The target was a YciI family protein from Kitasatospora.

Target sequence: MFILTLTYLADLADLAEIDAVLPAHRDYLERHYRTGRFLLSGRRVPRTGGVILALGDDPEEIRAITATDPFVVAGLARYDIVQATPTAVSATLADALGAAGVHDVASMPVDSAAADGVPAGN

Starting binder sequence: MSDSDFDSDSSLDPEIKRIRRLLEARMAELTEAAGGDKKKARKLSRIFFRHKDLLLKYKSGTATPEDLAAVREVQEEVSDEEFEIFMKYVDLFR

Folding the sequences together gives this model.
């Protein structure tokens, strides 16, 4: 699996340019969600880019995918790529991760309903 | 270890690899047109990406009179060489 960190190359004063490309970036994300390649994405805090959790085991495939990101194509951002083998997952996500083809991962129990956090059953 | 097995085992759409190579070539041409100035090349990439749908219409002959006026504004924003590079690679964004 890969952790993809997107970093804006433009000055933060150029957020209008980032916002102008954002619809195309969302279409890029949607395409790779549809293939099952992307599992999760989010905006970084502070607003310096994004993070994507992606499936795969070939770094060159991930580099080819990220090169097509409209933010990269428009010269506004770059990616940093970390590859990791998943070894453990919350029981909340274990079935979804298995359905995505990721196996041999320890399912870590979550205390049901008694937790004060963000339970899966909201 | 066979090179054909490596290529055969890839689940990645071959078109993504082809698009990456064309995007690299585009950036190399924009950088050369910018005199090696990478900041200027990135600014050119931003202009090109902003107008990609307009320039596709222009290339396909489906541009309206309003679109043609907008194309002239783009042509005034960049050099003739830069505009030729934009038109060379515009089909990447179809």
């Amino acid at each position: 699996m890969f952790i993809l960190t997107l970093t804006y190359l433009a000055d933060l004063a150029d957020l209008a340019e980032i916002d102008a490309v954002l619809p195309a970036h969302r279409d890029y994300l949607e395409r790779h969600y549809r293939t099952g390649r992307f599992l999760l994405s989010g905006r970084r805090v502070p607003r310096t880019g994004g993070v994507i959790l992606a499936l795969g085991d070939d770094p060159e495939e991930i580099r080819a995918i990220t090169a097509t990101d409209p933010f990269v194509v428009a010269g506004l951002a770059r990616y940093d790529i970390v590859q990791a083998t998943p070894t453990a997952v919350s029981a909340t996500l274990a079935d979804a991760l298995g359905a995505a083809g990721v196996h041999d991962v320890a399912s870590m129990p979550v205390d049901s309903a008694a937790a004060d956090g963000v339970p899966a059953g909201n | 270890m066979s090179d054909s097995d490596f290529d055969s085992d890839s689940s990645l759409d071959p078109e993504i690899k082809r698009i990456r190579r064309l995007l690299e070539a585009r950036m190399a041409e924009l950088t050369e047109a910018a005199g090696g100035d990478k900041k200027k090349a990135r600014k050119l990439s931003r202009i090109f990406f902003r107008h990609k749908d307009l320039l596709l219409k222009y290339k396909s002959g489906t541009a309206t009179p309003e679109d043609l006026a907008a194309v002239r504004e783009v042509q005034e924003e960049v050099s003739d060489e830069e505009f030729e590079i934009f038109m060379k690679y515009v089909d990447l964004f179809r």

All structures and binding outcomes were computed rather than measured.

The first mutant carried I19L in helix 1 of the binder, where I19 only grazed target T68. Modeling suggested that the binder gained affinity. L19 packed against T68, and the pose shifted. Binder M27 reached target V73, and binder R46 packed against target A74 and hydrogen-bonded to its backbone, while binder L12 lost target I65 and binder R20 lost target R63 and its salt bridge to E60. Leucine branches farther from the backbone than isoleucine, which may have suited T68 better. This mutant became the parent.

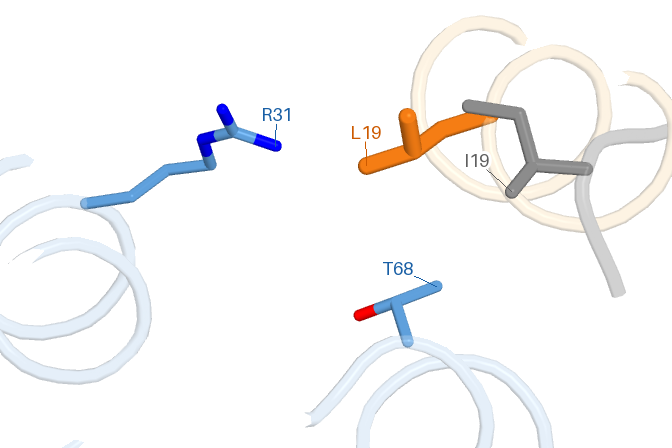
I19L beside target R31 and T68, with the old side chain gray, the new one orange and target residues blue. The close-ups each come from a single predicted structure, whose polar contacts are dashed; some don't hold up in repeat predictions, and the text doesn't count them.

R20Y replaced a helix 1 arginine that lay against target A64 and A67. In terms of predicted binding, the mutant was on par with the parent. Y20 touched only A67; binder S45 gained target A74, and binder M27 lost target V73. These exchanges may have canceled out, and the parent was kept.

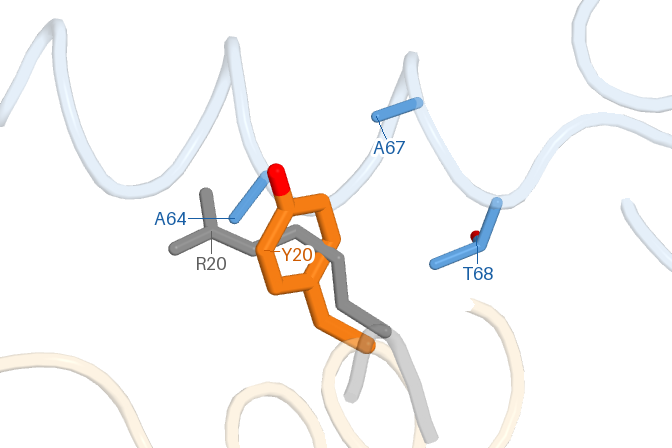
R20Y with target A64, A67 and T68.

R50Q altered helix 2, where R50 rested on target A20. The modeled complex was likely no different from the parent's. Q50 also rested on A20, suggesting that this contact needed no positive charge. The change was not kept.

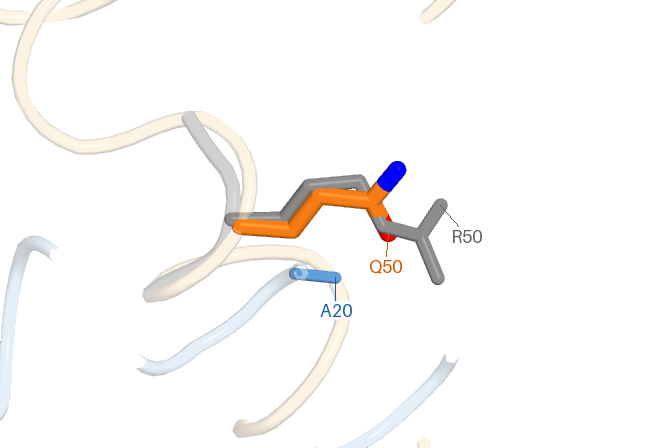
R50Q with target A20.

K52L removed a helix 2 lysine that packed against target A24 and formed a salt bridge with target D27. Our calculations indicated that it disfavored complex formation. L52 barely reached A24 and could not pair with D27, so the lost charge pairing was a likely cause. K52 stayed.

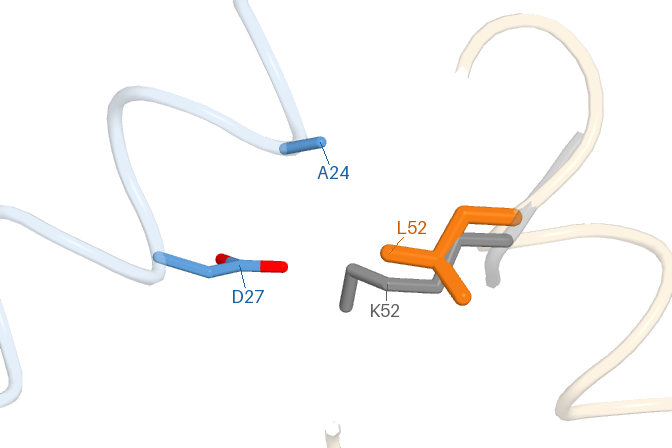
K52L with target A24 and D27.

R50I put a β-branched hydrophobic residue in place of the arginine touching target A20. By prediction, the mutant may well bind just as before. I50 made no lasting target contact, and binder M27 lost target V73. The arginine's contact apparently contributed little, and the parent was unchanged.

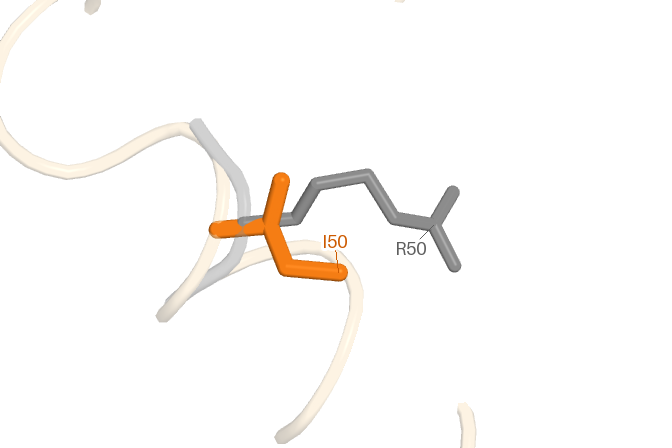
R50I, with the old binder laid onto the new pose and no target residue close enough to draw.

S10D changed a loop serine that brushed target D58. Modeling suggested that the binder retained its affinity. D10 had no persistent contact with the target, which may explain why an added negative charge was tolerated. It was not carried forward.

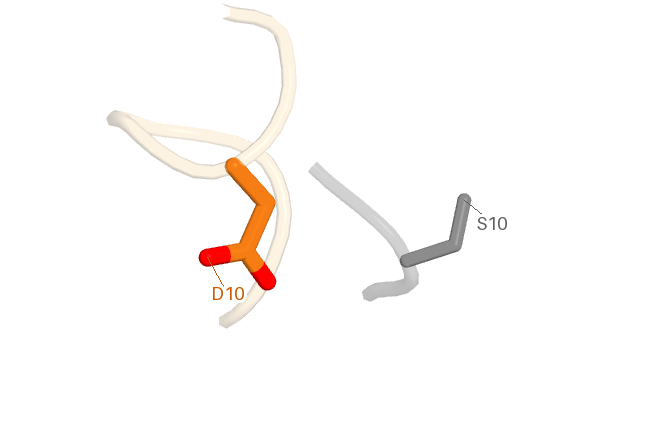
S10D, with the old binder laid onto the new pose and no target residue near enough to show.

R42N+L92F changed R42 in helix 2, which packed against target A74, and L92 in helix 4, which had no steady partner on the target. The pair made the binder inferior to the parent in predicted binding. N42 still touched A74, binder S45 joined it, and F92 stayed off the target. The contacts did not explain the loss, neither change could be blamed alone, and both were dropped.

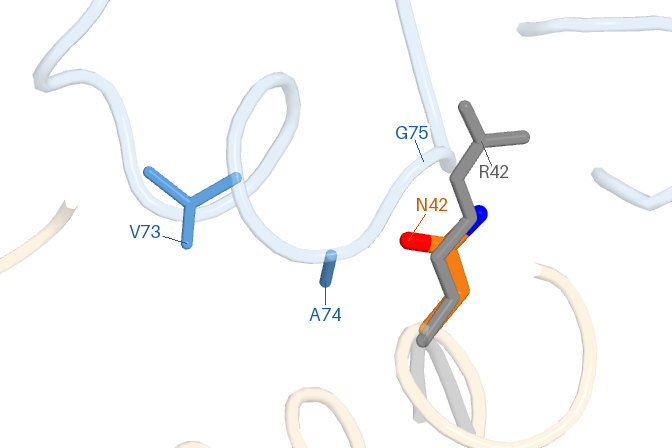
R42N with target V73, A74 and G75.

L23A shortened a helix 1 leucine that sat against target T68. The computed complex was likely far looser than the parent's. No reliable pose emerged, so new contacts could not be read. Alanine was probably too small to supply the leucine's nonpolar packing, and L23 stayed.

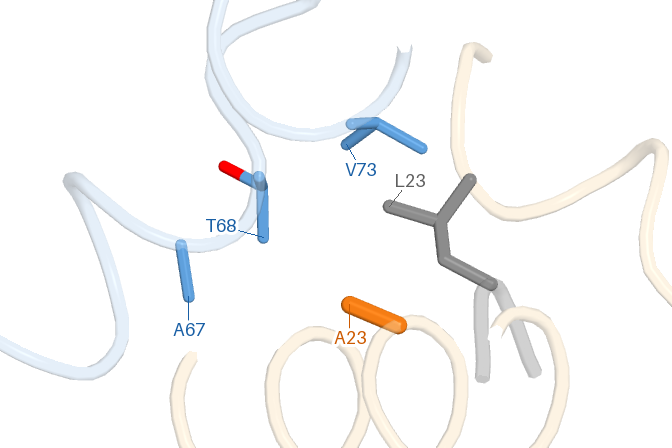
L23A with target A67, T68 and V73.

L19G+L68F changed binder L19, which packed against target T68, and binder L68 in helix 3, which made no regular target contact. Our calculations indicated that the pair strongly disfavored complex formation. The mutant could not be placed on the target with confidence. Glycine removes the packing side chain and tends to destabilize helices, but F68 might also have disturbed the binder's fold. Neither was kept.

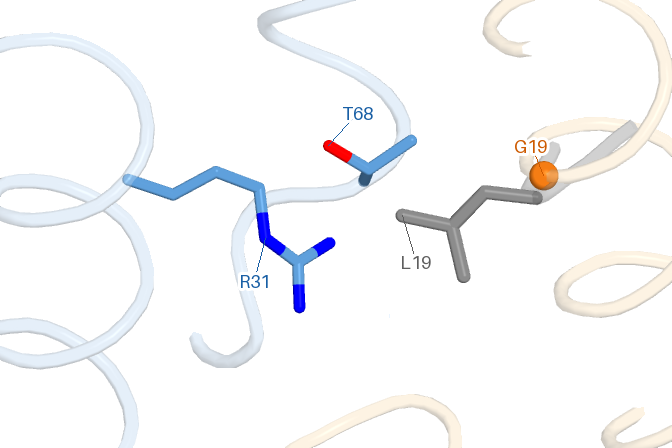
L19G with target R31 and T68, the mutant laid onto the earlier design's pose.

R50A cut the arginine resting on target A20 down to a methyl group. According to the models, the mutant may well bind more avidly. A50 preserved the contact with A20. As glutamine and isoleucine had been neutral, losing the charge seemed insufficient to explain the gain; alanine's small size or its preference for helices may have helped. This mutant became the parent.

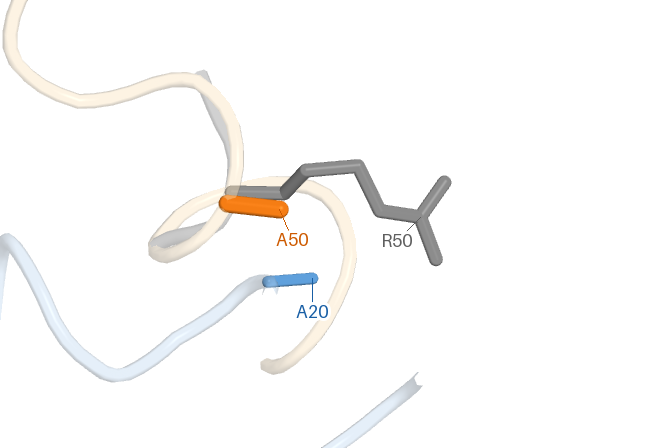
R50A with target A20.

R42K exchanged one positive residue for another where R42 lightly touched target A74 and G75. Modeling suggested that the binder lost much of its affinity. No dependable pose was found, and the arginine's faint contacts did not account for so large an effect. R42 was retained.

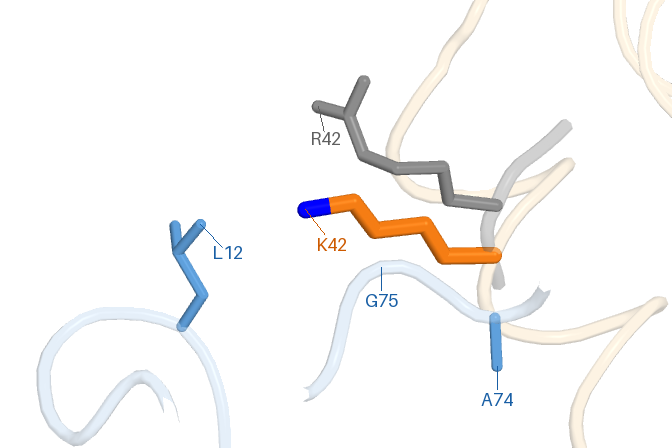
R42K with target L12, A74 and G75.

L19A trimmed the leucine packed against target T68. In predicted binding, the mutant was far inferior to the parent. It adopted a different pose, in which A19 only skimmed target V21 and A74. Together with I19L, this suggested that leucine here helped seat helix 1 against T68. The parent was kept.

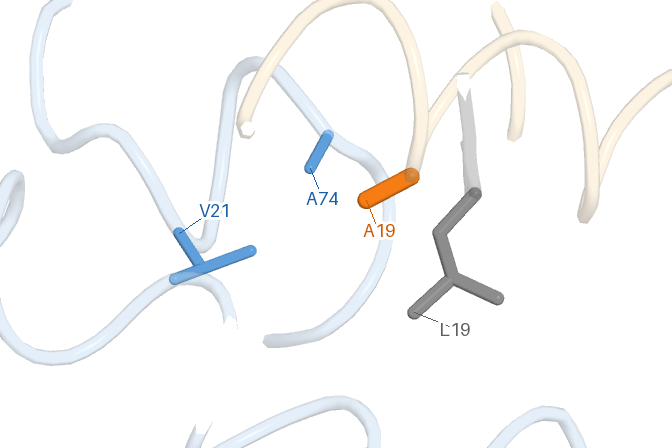
L19A with target V21 and A74, the old binder laid onto the new pose.

R26F+F93L changed R26 in helix 1 and F93 in the C-terminal loop, neither of which steadily touched the target in the parent. The modeled complex was likely tighter. The new residues also stayed off the target, but binder L12 gained target A64, binder L19 gained target R31, and binder L23 gained target V73. Binder R20 lost target A67, binder K52 lost target A24, and binder R46 lost a hydrogen bond to the backbone of target G75. The benefit was probably indirect, perhaps through the seating of helix 1, and could not be assigned to either change. Both entered the new parent.

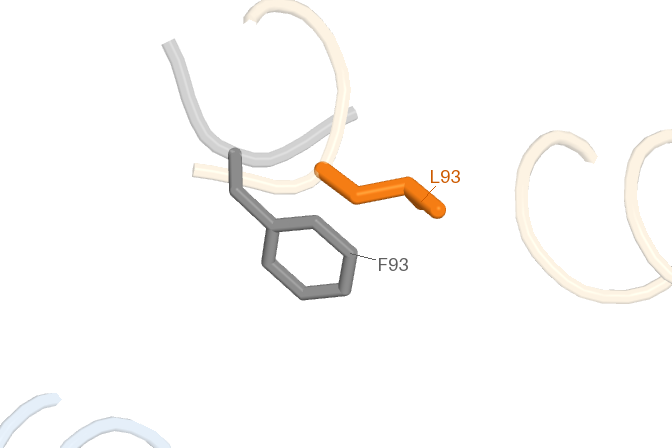
F93L, with no target residue close enough to draw.

M1S replaced the N-terminal methionine, which had no stable target contact. Our calculations indicated that it was neutral toward complex formation. S1 likewise found no partner, consistent with a terminus outside the interface. M1 stayed.

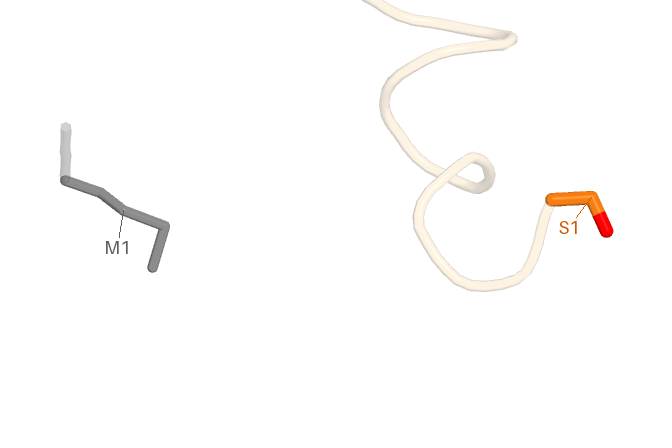
M1S, with the old binder laid onto the new pose and no target residue within drawing range.

R20Y+R42K was then built on this parent, in which R20 grazed target A64 and T68, and R42 lay against target A74. The models suggested that it may well bind just as before. Y20 packed against A67 and T68, K42 kept A74, and binder I16 lost target H32. The ring's added packing may have offset that loss. The pair was not adopted.

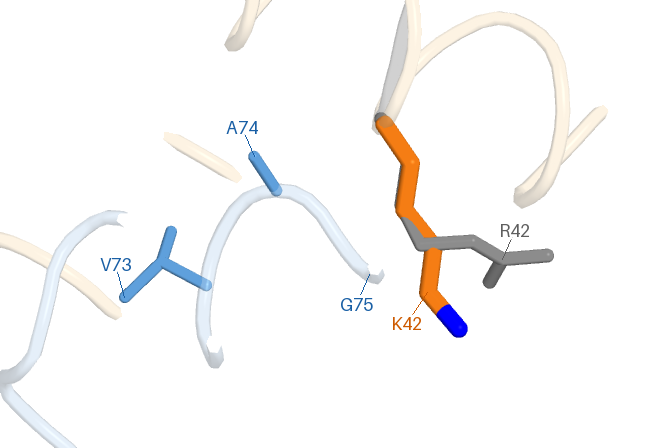
R42K in the double mutant, with target V73, A74 and G75.

R20Y alone replaced the same arginine, in light contact with target A64 and T68. Modeling suggested that affinity was retained. Y20 again lay against A67 and T68. Binder I16 traded target H32 for E61, binder F6 reached target A64, and binder D9 came near the like charge of target D58. As on the earlier parent, tyrosine seemed to rearrange contacts without net benefit, and R20 stayed.

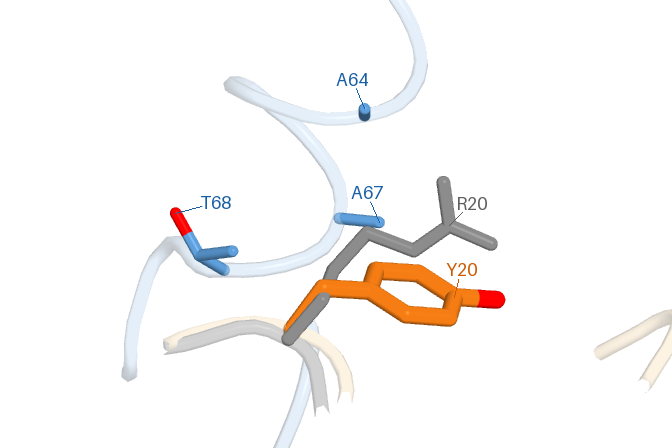
R20Y with target A64, A67 and T68.

R42K alone changed the arginine packed against target A74. Predicted binding was on par with the parent's. K42 kept the contact, probably through the aliphatic stretch that both residues share. The large loss seen before R26F+F93L did not recur, so tolerance of lysine appeared to depend on the rest of the binder. The change was not kept.

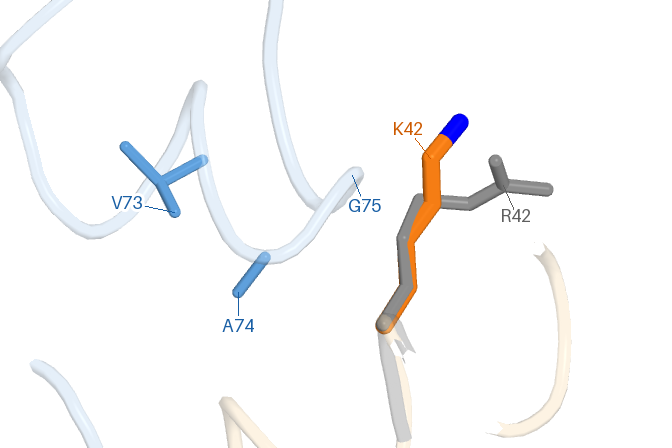
R42K with target V73, A74 and G75.

The best design overall carried I19L+R26F+R50A+F93L. It was predicted to bind far better than the starting binder, and its interface was modeled with confidence.

Final binder sequence: MSDSDFDSDSSLDPEIKRLRRLLEAFMAELTEAAGGDKKKARKLSRIFFAHKDLLLKYKSGTATPEDLAAVREVQEEVSDEEFEIFMKYVDLLR

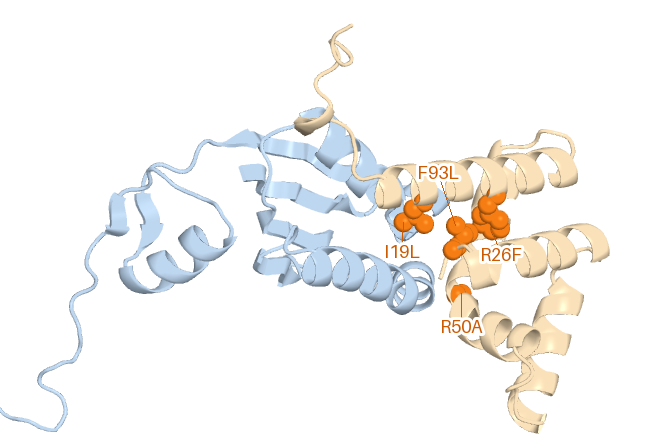
The whole final complex, with the target pale blue, the binder pale orange and side chains that differ from the start as orange spheres.

The predictions favored a binder that lays hydrophobic side chains along target A64, I65, T68 and V73. Leucines at binder positions 19 and 23 had the clearest support, both packing against T68, with L12, I16 and M27 extending the surface. On helix 2, binder F49 covered target V21, A24, P70 and V73, although it was never varied, and alanine was the best residue tried at position 50, facing target A20.

Around this surface, the models favored a positive residue at position 52 to pair with target D27. Two untested salt bridges joined binder R46 to target E17 and binder E15 to target R31, while binder D53, also untested, remained near the like charge of D27. Arginine was the safest residue tried at position 42, the changes at 1, 10 and 20 offered no net gain, and F26 and L93 were supported only as a pair. The predictions argued most clearly against shrinking L19 or L23 and against replacing K52 with a nonpolar residue.